The starting design is a 64-residue minibinder that lies across its target, an alphaproteobacterial peptidyl-prolyl cis-trans isomerase, using a long loop, a strand and two helices. All structures and binding effects described here are computed, not measured.

Target: MSTIKNGDIIAMHYTGTLDDGEVFDSSVERDEPLRFTVGEGTLIPGLEKALLGMRAGDTKKITVIPSEAYGEWIEELVRDFPREMFPTDMKLEPGLQFSVGQDDDDSMSATIIEIDGDVITLDANHPLAGENLTFDIKILEVVPDSD

Starting design: RRYRFFFRRRFRRRRIRLYPEQPGIIQILLEWLEEVLENDDDLDEATYEFAEDQVEYLRAMLSQ

Structure prediction before any mutation:
Amino acid sequence: MSTIKNGDIIAMHYTGTLDDGEVFDSSVERDEPLRFTVGEGTLIPGLEKALLGMRAGDTKKITVIPSEAYGEWIEELVRDFPREMFPTDMKLEPGLQFSVGQDDDDSMSATIIEIDGDVITLDANHPLAGENLTFDIKILEVVPDSD
Amino acid sequence: RRYRFFFRRRFRRRRIRLYPEQPGIIQILLEWLEEVLENDDDLDEATYEFAEDQVEYLRAMLSQ
């Protein structure tokens, strides 16, 4: 039974949690394993590194720090904007997220984190910036690279 | 380096998707990030690369 190396295609289940126990994502809840090629930069670095050397059937629980995930929360990516820069008929509320680009991944996003009168505060950080991410992983299948 | 984000959105907040046909907010975000790159001496390398990647992405979107 081969161990995972760069170039292998794997299928895995995962559940990701924050330090407070909140689940931020789970393939198990969707009943949809994640399938991808290891070593192509598909996943955050700390997670891809943790997969190396695992085998089909293996489980692992790891915690990935921000520098190996989505980075630290960046103060310079938070800024105030006047309300009039937004469409007059748009309902603005804290938590409203603007997404730019394609469907899900690699989209740039900015979130309203505060409204104070005519001042709108936007946060362009990744939603998981600054968070420790804990993954419970189960490797379902390893398809070795034919080297 | 931009990672392909495959994790589902964990925060089910109201979301508005912006398209280049309505460039107003996209242009604001672009100009903001360009100012961050130009004016902030304290940026670490990861922050600088993130902002730089986003600027390139937004410019490409608006040039269509």
């Amino acid at each position: 039974m081969s161990t995972i190396k760069n170039g292998d295609i794997i299928a895995m289940h995962y559940t990701g949690t924050l330090d407070d126990g909140e689940v931020f994502d789970s393939s198990v809840e969707r009943d949809e394993p994640l399938r991808f090629t290891v070593g192509e930069g598909t996943l955050i670095p700390g997670l891809e590194k943790a997969l190396l050397g695992m085998r089909a059937g293996d489980t692992k629980k790891i915690t990935v720090i921000p520098s190996e995930a989505y980075g630290e929360w960046i103060e310079e990516l938070v800024r105030d904007f006047p309300r009039e820069m937004f469409p007059t008929d748009m309902k603005l509320e804290p938590g409203l997220q603007f997404s730019v680009g394609q469907d899900d991944d690699d989209s740039m996003s900015a979130t309203i984190i505060e409204i104070d009168g005519d001042v709108i505060t936007l946060d362009a950080n990744h939603p998981l910036a600054g968070e420790n991410l804990t993954f419970d992983i189960k490797i379902l299948e390893v398809v070795p690279d034919s080297d | 380096r931009r990672y392909r984000f495959f994790f589902r959105r964990r925060f089910r907040r109201r979301r508005i998707r912006l398209y280049p046909e309505q460039p107003g907010i996209i242009q604001i975000l672009l100009e903001w990030l360009e100012e961050v790159l130009e004016n902030d001496d304290d940026l670490d390398e990861a922050t600088y690369e993130f902002a730089e990647d986003q600027v390139e992405y937004l410019r490409a979107m608006l040039s269509q």

The binder's loop rests phenylalanines against target Tyr14, Leu43 and Tyr70, and its strand pairs with target Gln97 and Ser99. Its helices cover a largely nonpolar surface that includes target Phe81, Val100 and Met108.

## Variant 1

If p.Arg14Tyr + p.Gln54Trp is engineered into this binder, the target is predicted to find it a looser partner. Tyr14 keeps the strand pairing but loses arginine's hydrogen bond to the target's Lys91 backbone. In the second helix, Trp54 reaches beyond target Met108 to Val100, Ser109 and Ala124, yet the added contact brings no net benefit.

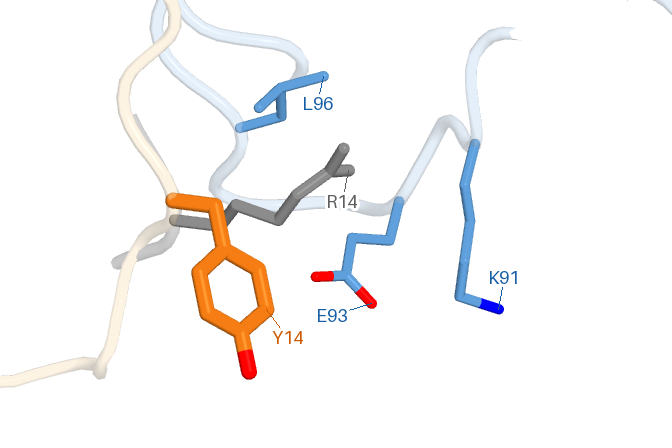
The p.Arg14Tyr site, with the old side chain gray, the new one orange, and target Lys91, Glu93 and Leu96 blue. Throughout, dashed lines are the polar contacts of just the one model drawn; the text goes by what most predictions agree on, which may be fewer bonds.

## Variant 2

When p.Arg2His + p.Met61Asn is modeled, the complex is essentially unaffected. Loop residue 2 only grazes the target in either form. Asn61, ending the second helix, retains target Val100 while losing Gly101, suggesting that methionine is dispensable here.

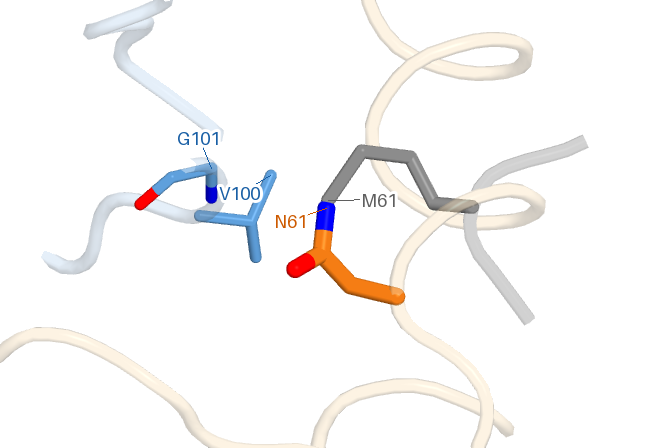
The p.Met61Asn site with target Val100 and Gly101.

## Variant 3

With p.Phe7Pro + p.Ala51Thr, binding rises, per the model, and both mutations are carried forward. Loop residue 7 gives up target Tyr14, Asp25 and Phe135, while helical Thr51 just brushes target Leu77. The binder repositions, and its Trp32 gains a hydrogen bond to the target's Glu76 backbone. Proline may restrain the loop usefully, but neither mutation is isolated.

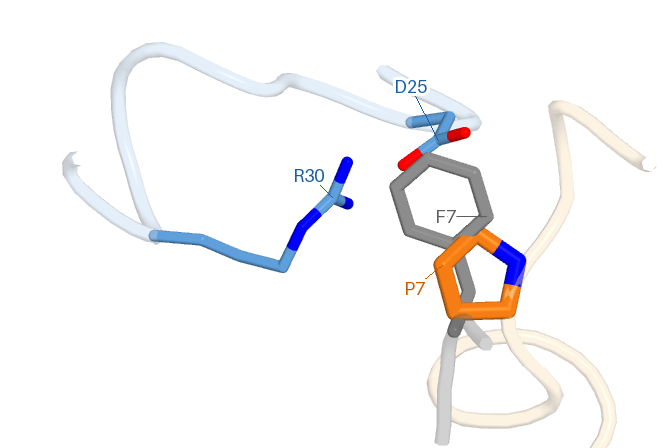
The p.Phe7Pro site with target Asp25 and Arg30, the old binder overlaid on the new pose.

## Variant 4

The p.Arg14Lys + p.Phe50Leu + p.Met61Leu variant is computed to be roughly equivalent to the best design so far. Lys14 keeps the positive charge but drops the salt bridge arginine now makes with target Glu93. Leu50 still meets target His126, so an aromatic ring seems optional there, and Leu61 only skims target Val100.

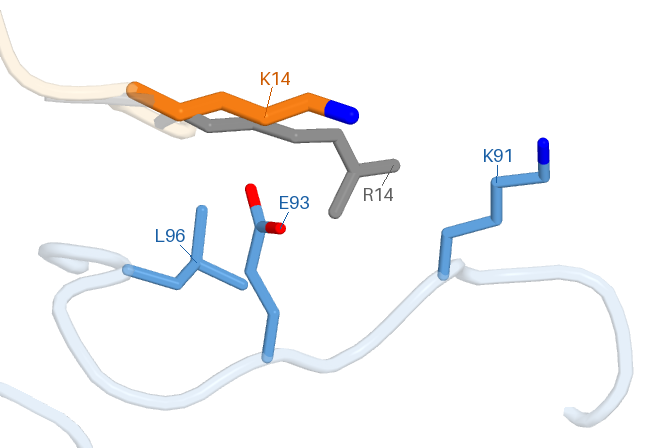
The p.Arg14Lys site with target Lys91, Glu93 and Leu96.

## Variant 5

After p.Phe6Trp + p.Gln54Arg, predicted affinity is about the same. The pose shifts, and loop residue 6 leaves target Phe24, Asp25 and Tyr70 without settling elsewhere. Arg54 preserves glutamine's hydrogen bonds to the backbone of target Ser109 and Ala124, suggesting that either long donor side chain can serve.

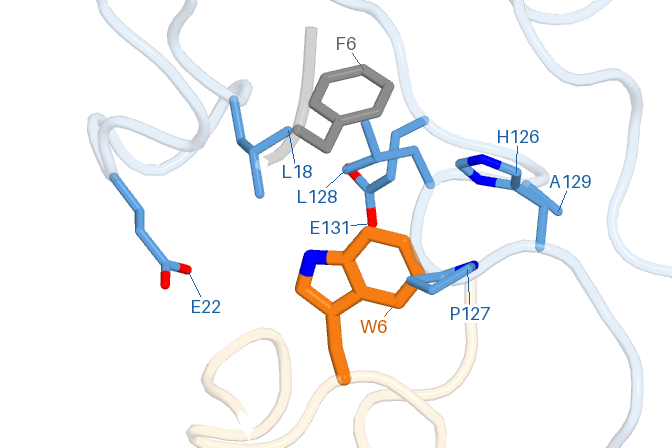
The p.Phe6Trp site with target His126, Pro127 and Leu128, the old binder overlaid on the new pose.

## Variant 6

Against the best design so far, p.Arg4Ser + p.Leu29Ala loses heavily on predicted affinity. Loop residue 4 grazes target Tyr70 before and after, while residue 29 loses a faint contact with target Leu122. Such small changes do not explain the drop. Shortening leucine may leave a cavity that unsettles the first helix, whose Ile25 also loses target Phe86.

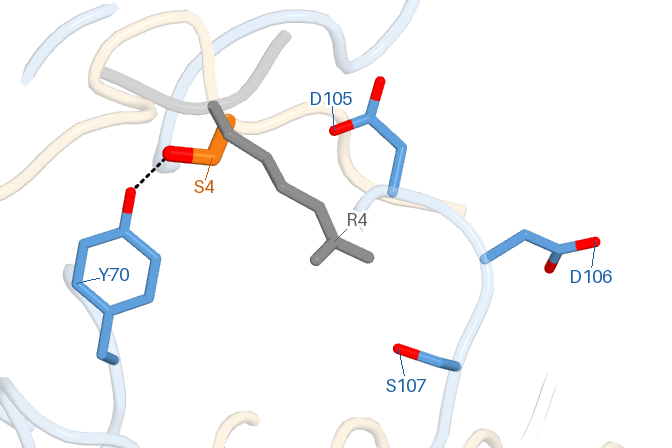
The p.Arg4Ser site with target Tyr70, Asp106 and Ser107.

## Variant 7

If p.Asp44Ser + p.Thr47Ile is introduced, the target is expected to find the binder a much looser partner. Binder Asp44 and Thr47, near the start of the second helix, hydrogen-bond to the target's Glu72 backbone. Ser44 makes no lasting contact, and Ile47, lacking a hydroxyl, merely leans on target Ile74. Nonpolar contact seems a poor substitute for this polar anchor.

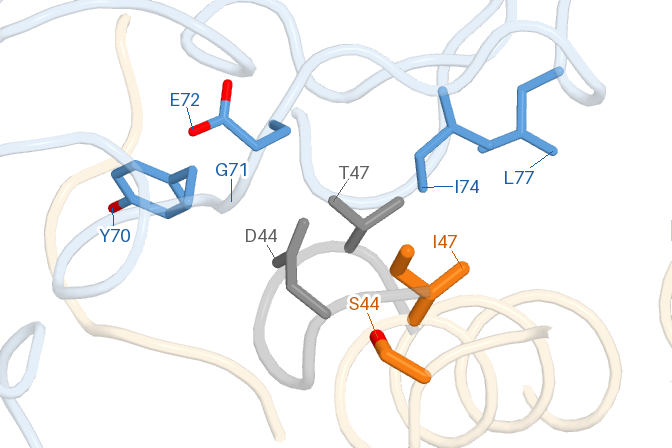
The p.Asp44Ser + p.Thr47Ile sites with target Gly71, Glu72 and Ile74.

## Variant 8

When p.Arg13Pro + p.Ile28Ala is modeled, the complex is stabilized, and this becomes the best design so far. Loop residue 13 stays against target Gln97. The smaller Ala28 keeps target Met85 but vacates Phe81, and binder Ile25 now reaches both. The first helix may seat better, or proline may stiffen the approach to the strand, where Leu18 gains a backbone hydrogen bond to target Gly101.

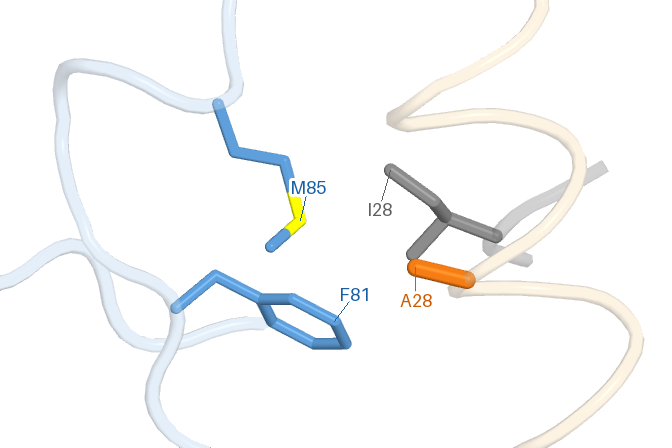
The p.Ile28Ala site with target Phe81 and Met85.

## Variant 9

With p.Pro7Leu + p.Arg9Met + p.Phe50Tyr, modeled binding holds steady. In the loop, Leu7 picks up target Pro127, while residue 9 remains disengaged. Tyr50 meets target His126 as phenylalanine does, so its hydroxyl appears tolerated.

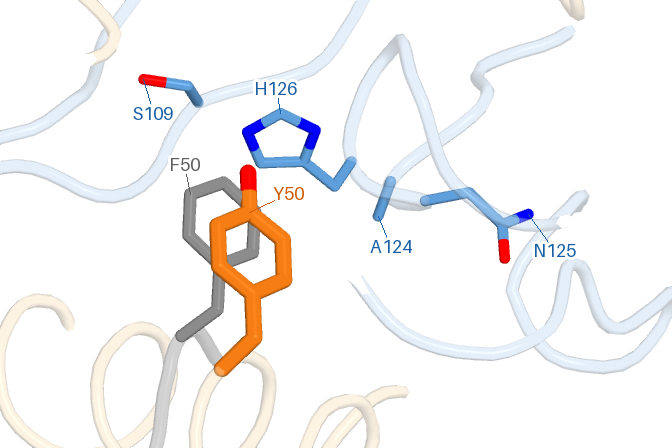
The p.Phe50Tyr site with target Ala124, Asn125 and His126.

## Variant 10

The p.Arg14Ile + p.Arg15Asn variant is computed to be worse than the best design so far. Ile14 keeps the strand pairing but cannot form a salt bridge with target Glu93. Asn15 forfeits arginine's salt bridges to target Asp104 and Asp106 and its hydrogen bond to Gln97. Removing positive charge beside these acidic residues is the likely cost.

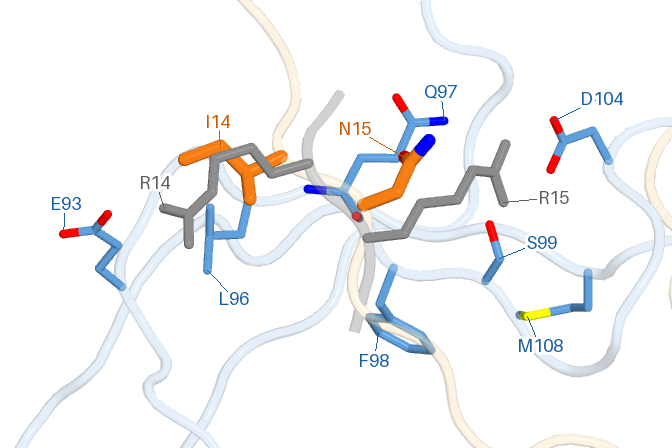
The p.Arg14Ile + p.Arg15Asn sites with target Glu93, Gln97 and Asp104.

## Variant 11

After p.Tyr3His + p.Pro7Lys, expected affinity is essentially the same. His3 loses the backbone hydrogen bond to target Thr42, and Lys7 only brushes target Phe24 and Asp25. This part of the loop appears permissive, with no strict need for proline.

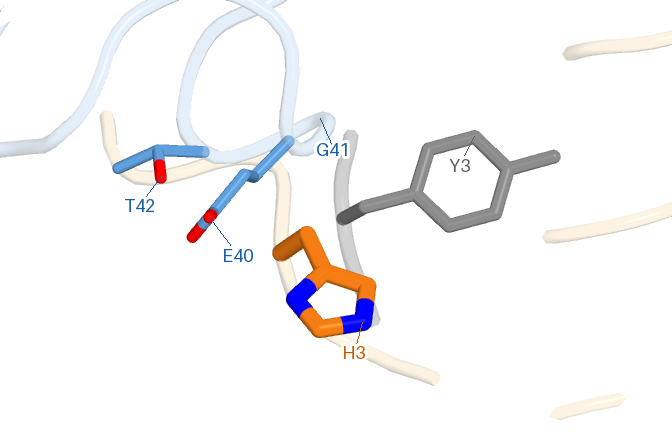
The p.Tyr3His site with target Glu40, Gly41 and Thr42.

## Variant 12

Against the best design so far, p.Leu18Val + p.Asp40Arg roughly ties on predicted affinity. On the strand, the shorter Val18 retains target Phe98 but loses Met90 and the backbone bond to Gly101. Between the helices, Arg40 turns a like-charge encounter with target Glu76 into a salt bridge. Loss and gain may cancel.

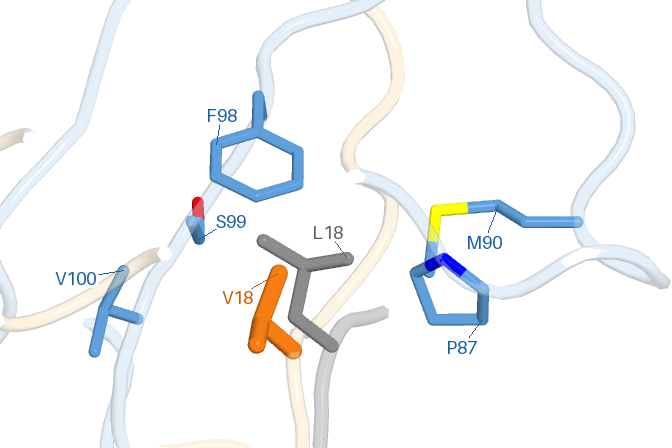
The p.Leu18Val site with target Met90, Phe98 and Ser99.

## Variant 13

If p.Asp40Met + p.Leu58Arg is built in, the target is predicted to find the binder a looser partner. Met40 rests against target Glu76 without repulsion. Arg58, however, puts charge where leucine covers target Val100 and Met108. This mismatch plausibly outweighs its new hydrogen bond to the Met108 backbone. The pose also moves, separating binder Arg14 from target Glu93.

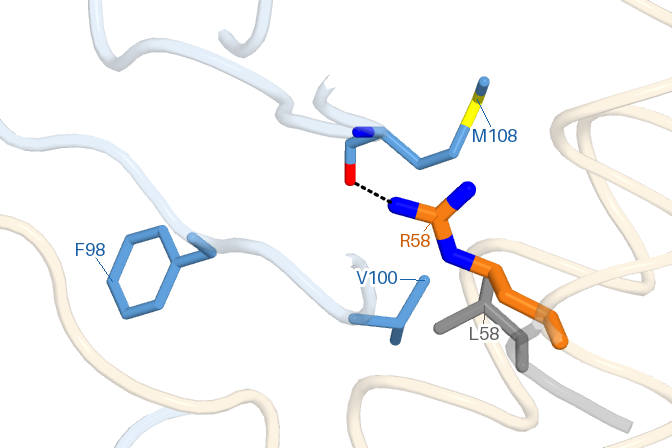
The p.Leu58Arg site with target Phe98, Val100 and Met108.

## Variant 14

When p.Phe6Gln + p.Leu18Ile + p.Ala46Leu is modeled, the complex is strongly destabilized. No reliable arrangement emerges, so contacts cannot identify the cause. Beforehand, binder Phe6 grazes target Asp25, Leu18 lies against target Met90 and Phe98, and Ala46 abuts target Tyr70. Crowding by Leu46 is one possibility.

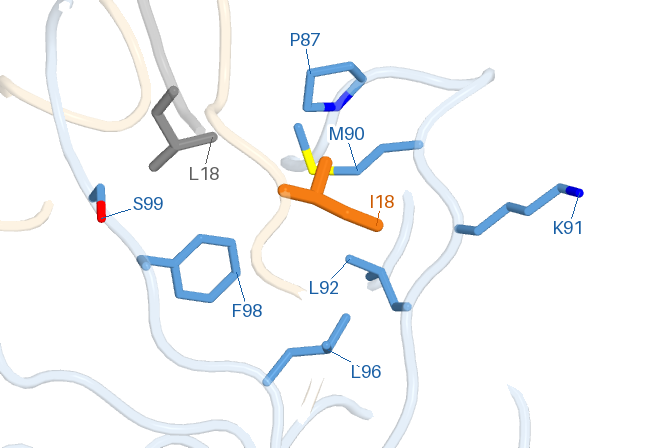
The p.Leu18Ile site with target Met90, Leu96 and Phe98, the variant overlaid on the earlier pose.

## Variant 15

With p.Ile25Phe + p.Phe50Tyr + p.Tyr57Ala, binding rises, per the model, and all three are carried forward. Phe25 brings an aromatic ring to the same target Phe81, Met85 and Phe86 cluster, and Tyr50 stays on target His126. Ala57 surrenders a hydrogen bond to the target's Val100 backbone and sits by Asp106 and Ser107. As the pose adjusts, binder Leu18 gains target Phe86 and Pro87. A snugger nonpolar fit is plausible, although no mutation can be credited alone.

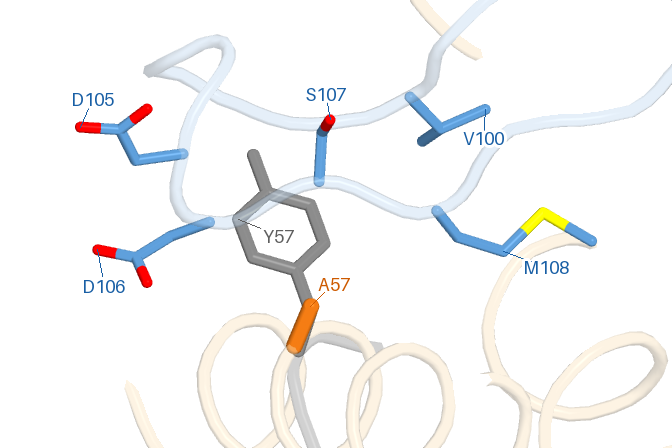
The p.Tyr57Ala site with target Val100, Asp106 and Ser107.

## Variant 16

The p.Arg4Tyr + p.Ala46Pro variant is computed to be worse than the best design so far. Tyr4 moves from target Gly41 to Tyr70, and Pro46 extends its contact from that tyrosine to target Ser67, Ala69 and Gly71. The accompanying shift may be the cost: binder Leu18 leaves target Phe86 and Pro87, and binder Arg17 loses its salt bridge with target Asp104.

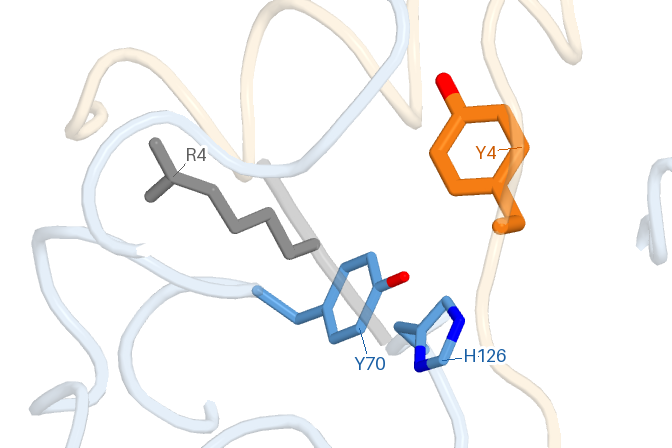
The p.Arg4Tyr site with target Tyr70 and His126, the old binder overlaid on the new pose.

## What the predictions favor

The best design overall is variant 15, which also inherits the mutations of variants 3 and 8. Its interface is modeled with confidence, and it is predicted to bind far better than the starting design.

Final design: RRYRFFPRRRFRPRRIRLYPEQPGFIQALLEWLEEVLENDDDLDEATYEYTEDQVEALRAMLSQ

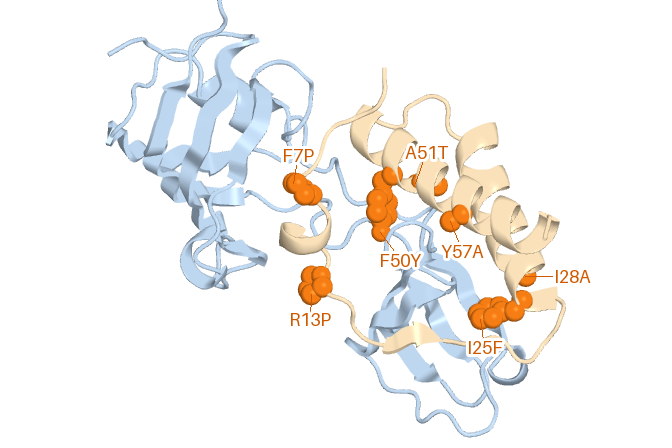
The final complex, with the target pale blue, the binder pale orange and side chains that differ from the start as orange spheres.

The predictions favor a nonpolar center. Binder Ile16 and Leu18 cover target Phe98 from a paired strand, while Phe25, Leu29 and Trp32 surround target Phe81, and Leu58 covers target Met108. Trp32 is never varied, so its importance is inferred from contacts alone. Small residues at binder positions 28, 46 and 57 are compatible with this fit.

Around that center, the models favor hydrogen-bonding side chains at binder positions 44 and 47 for the target's Glu72 backbone, a long donor at 54, and positive charge at 14, 15 and 17 near the target's acidic loops. Binder positions 2, 3, 7, 9, 50 and 61 appear tolerant.

Because mutations always come in combination, the cautions are inferences: avoid shortening binder Leu29, charging position 58, enlarging Ala46, replacing Arg4, or stripping away the polar anchors and neighboring positive charges. Additional contact alone does not reliably improve predicted binding.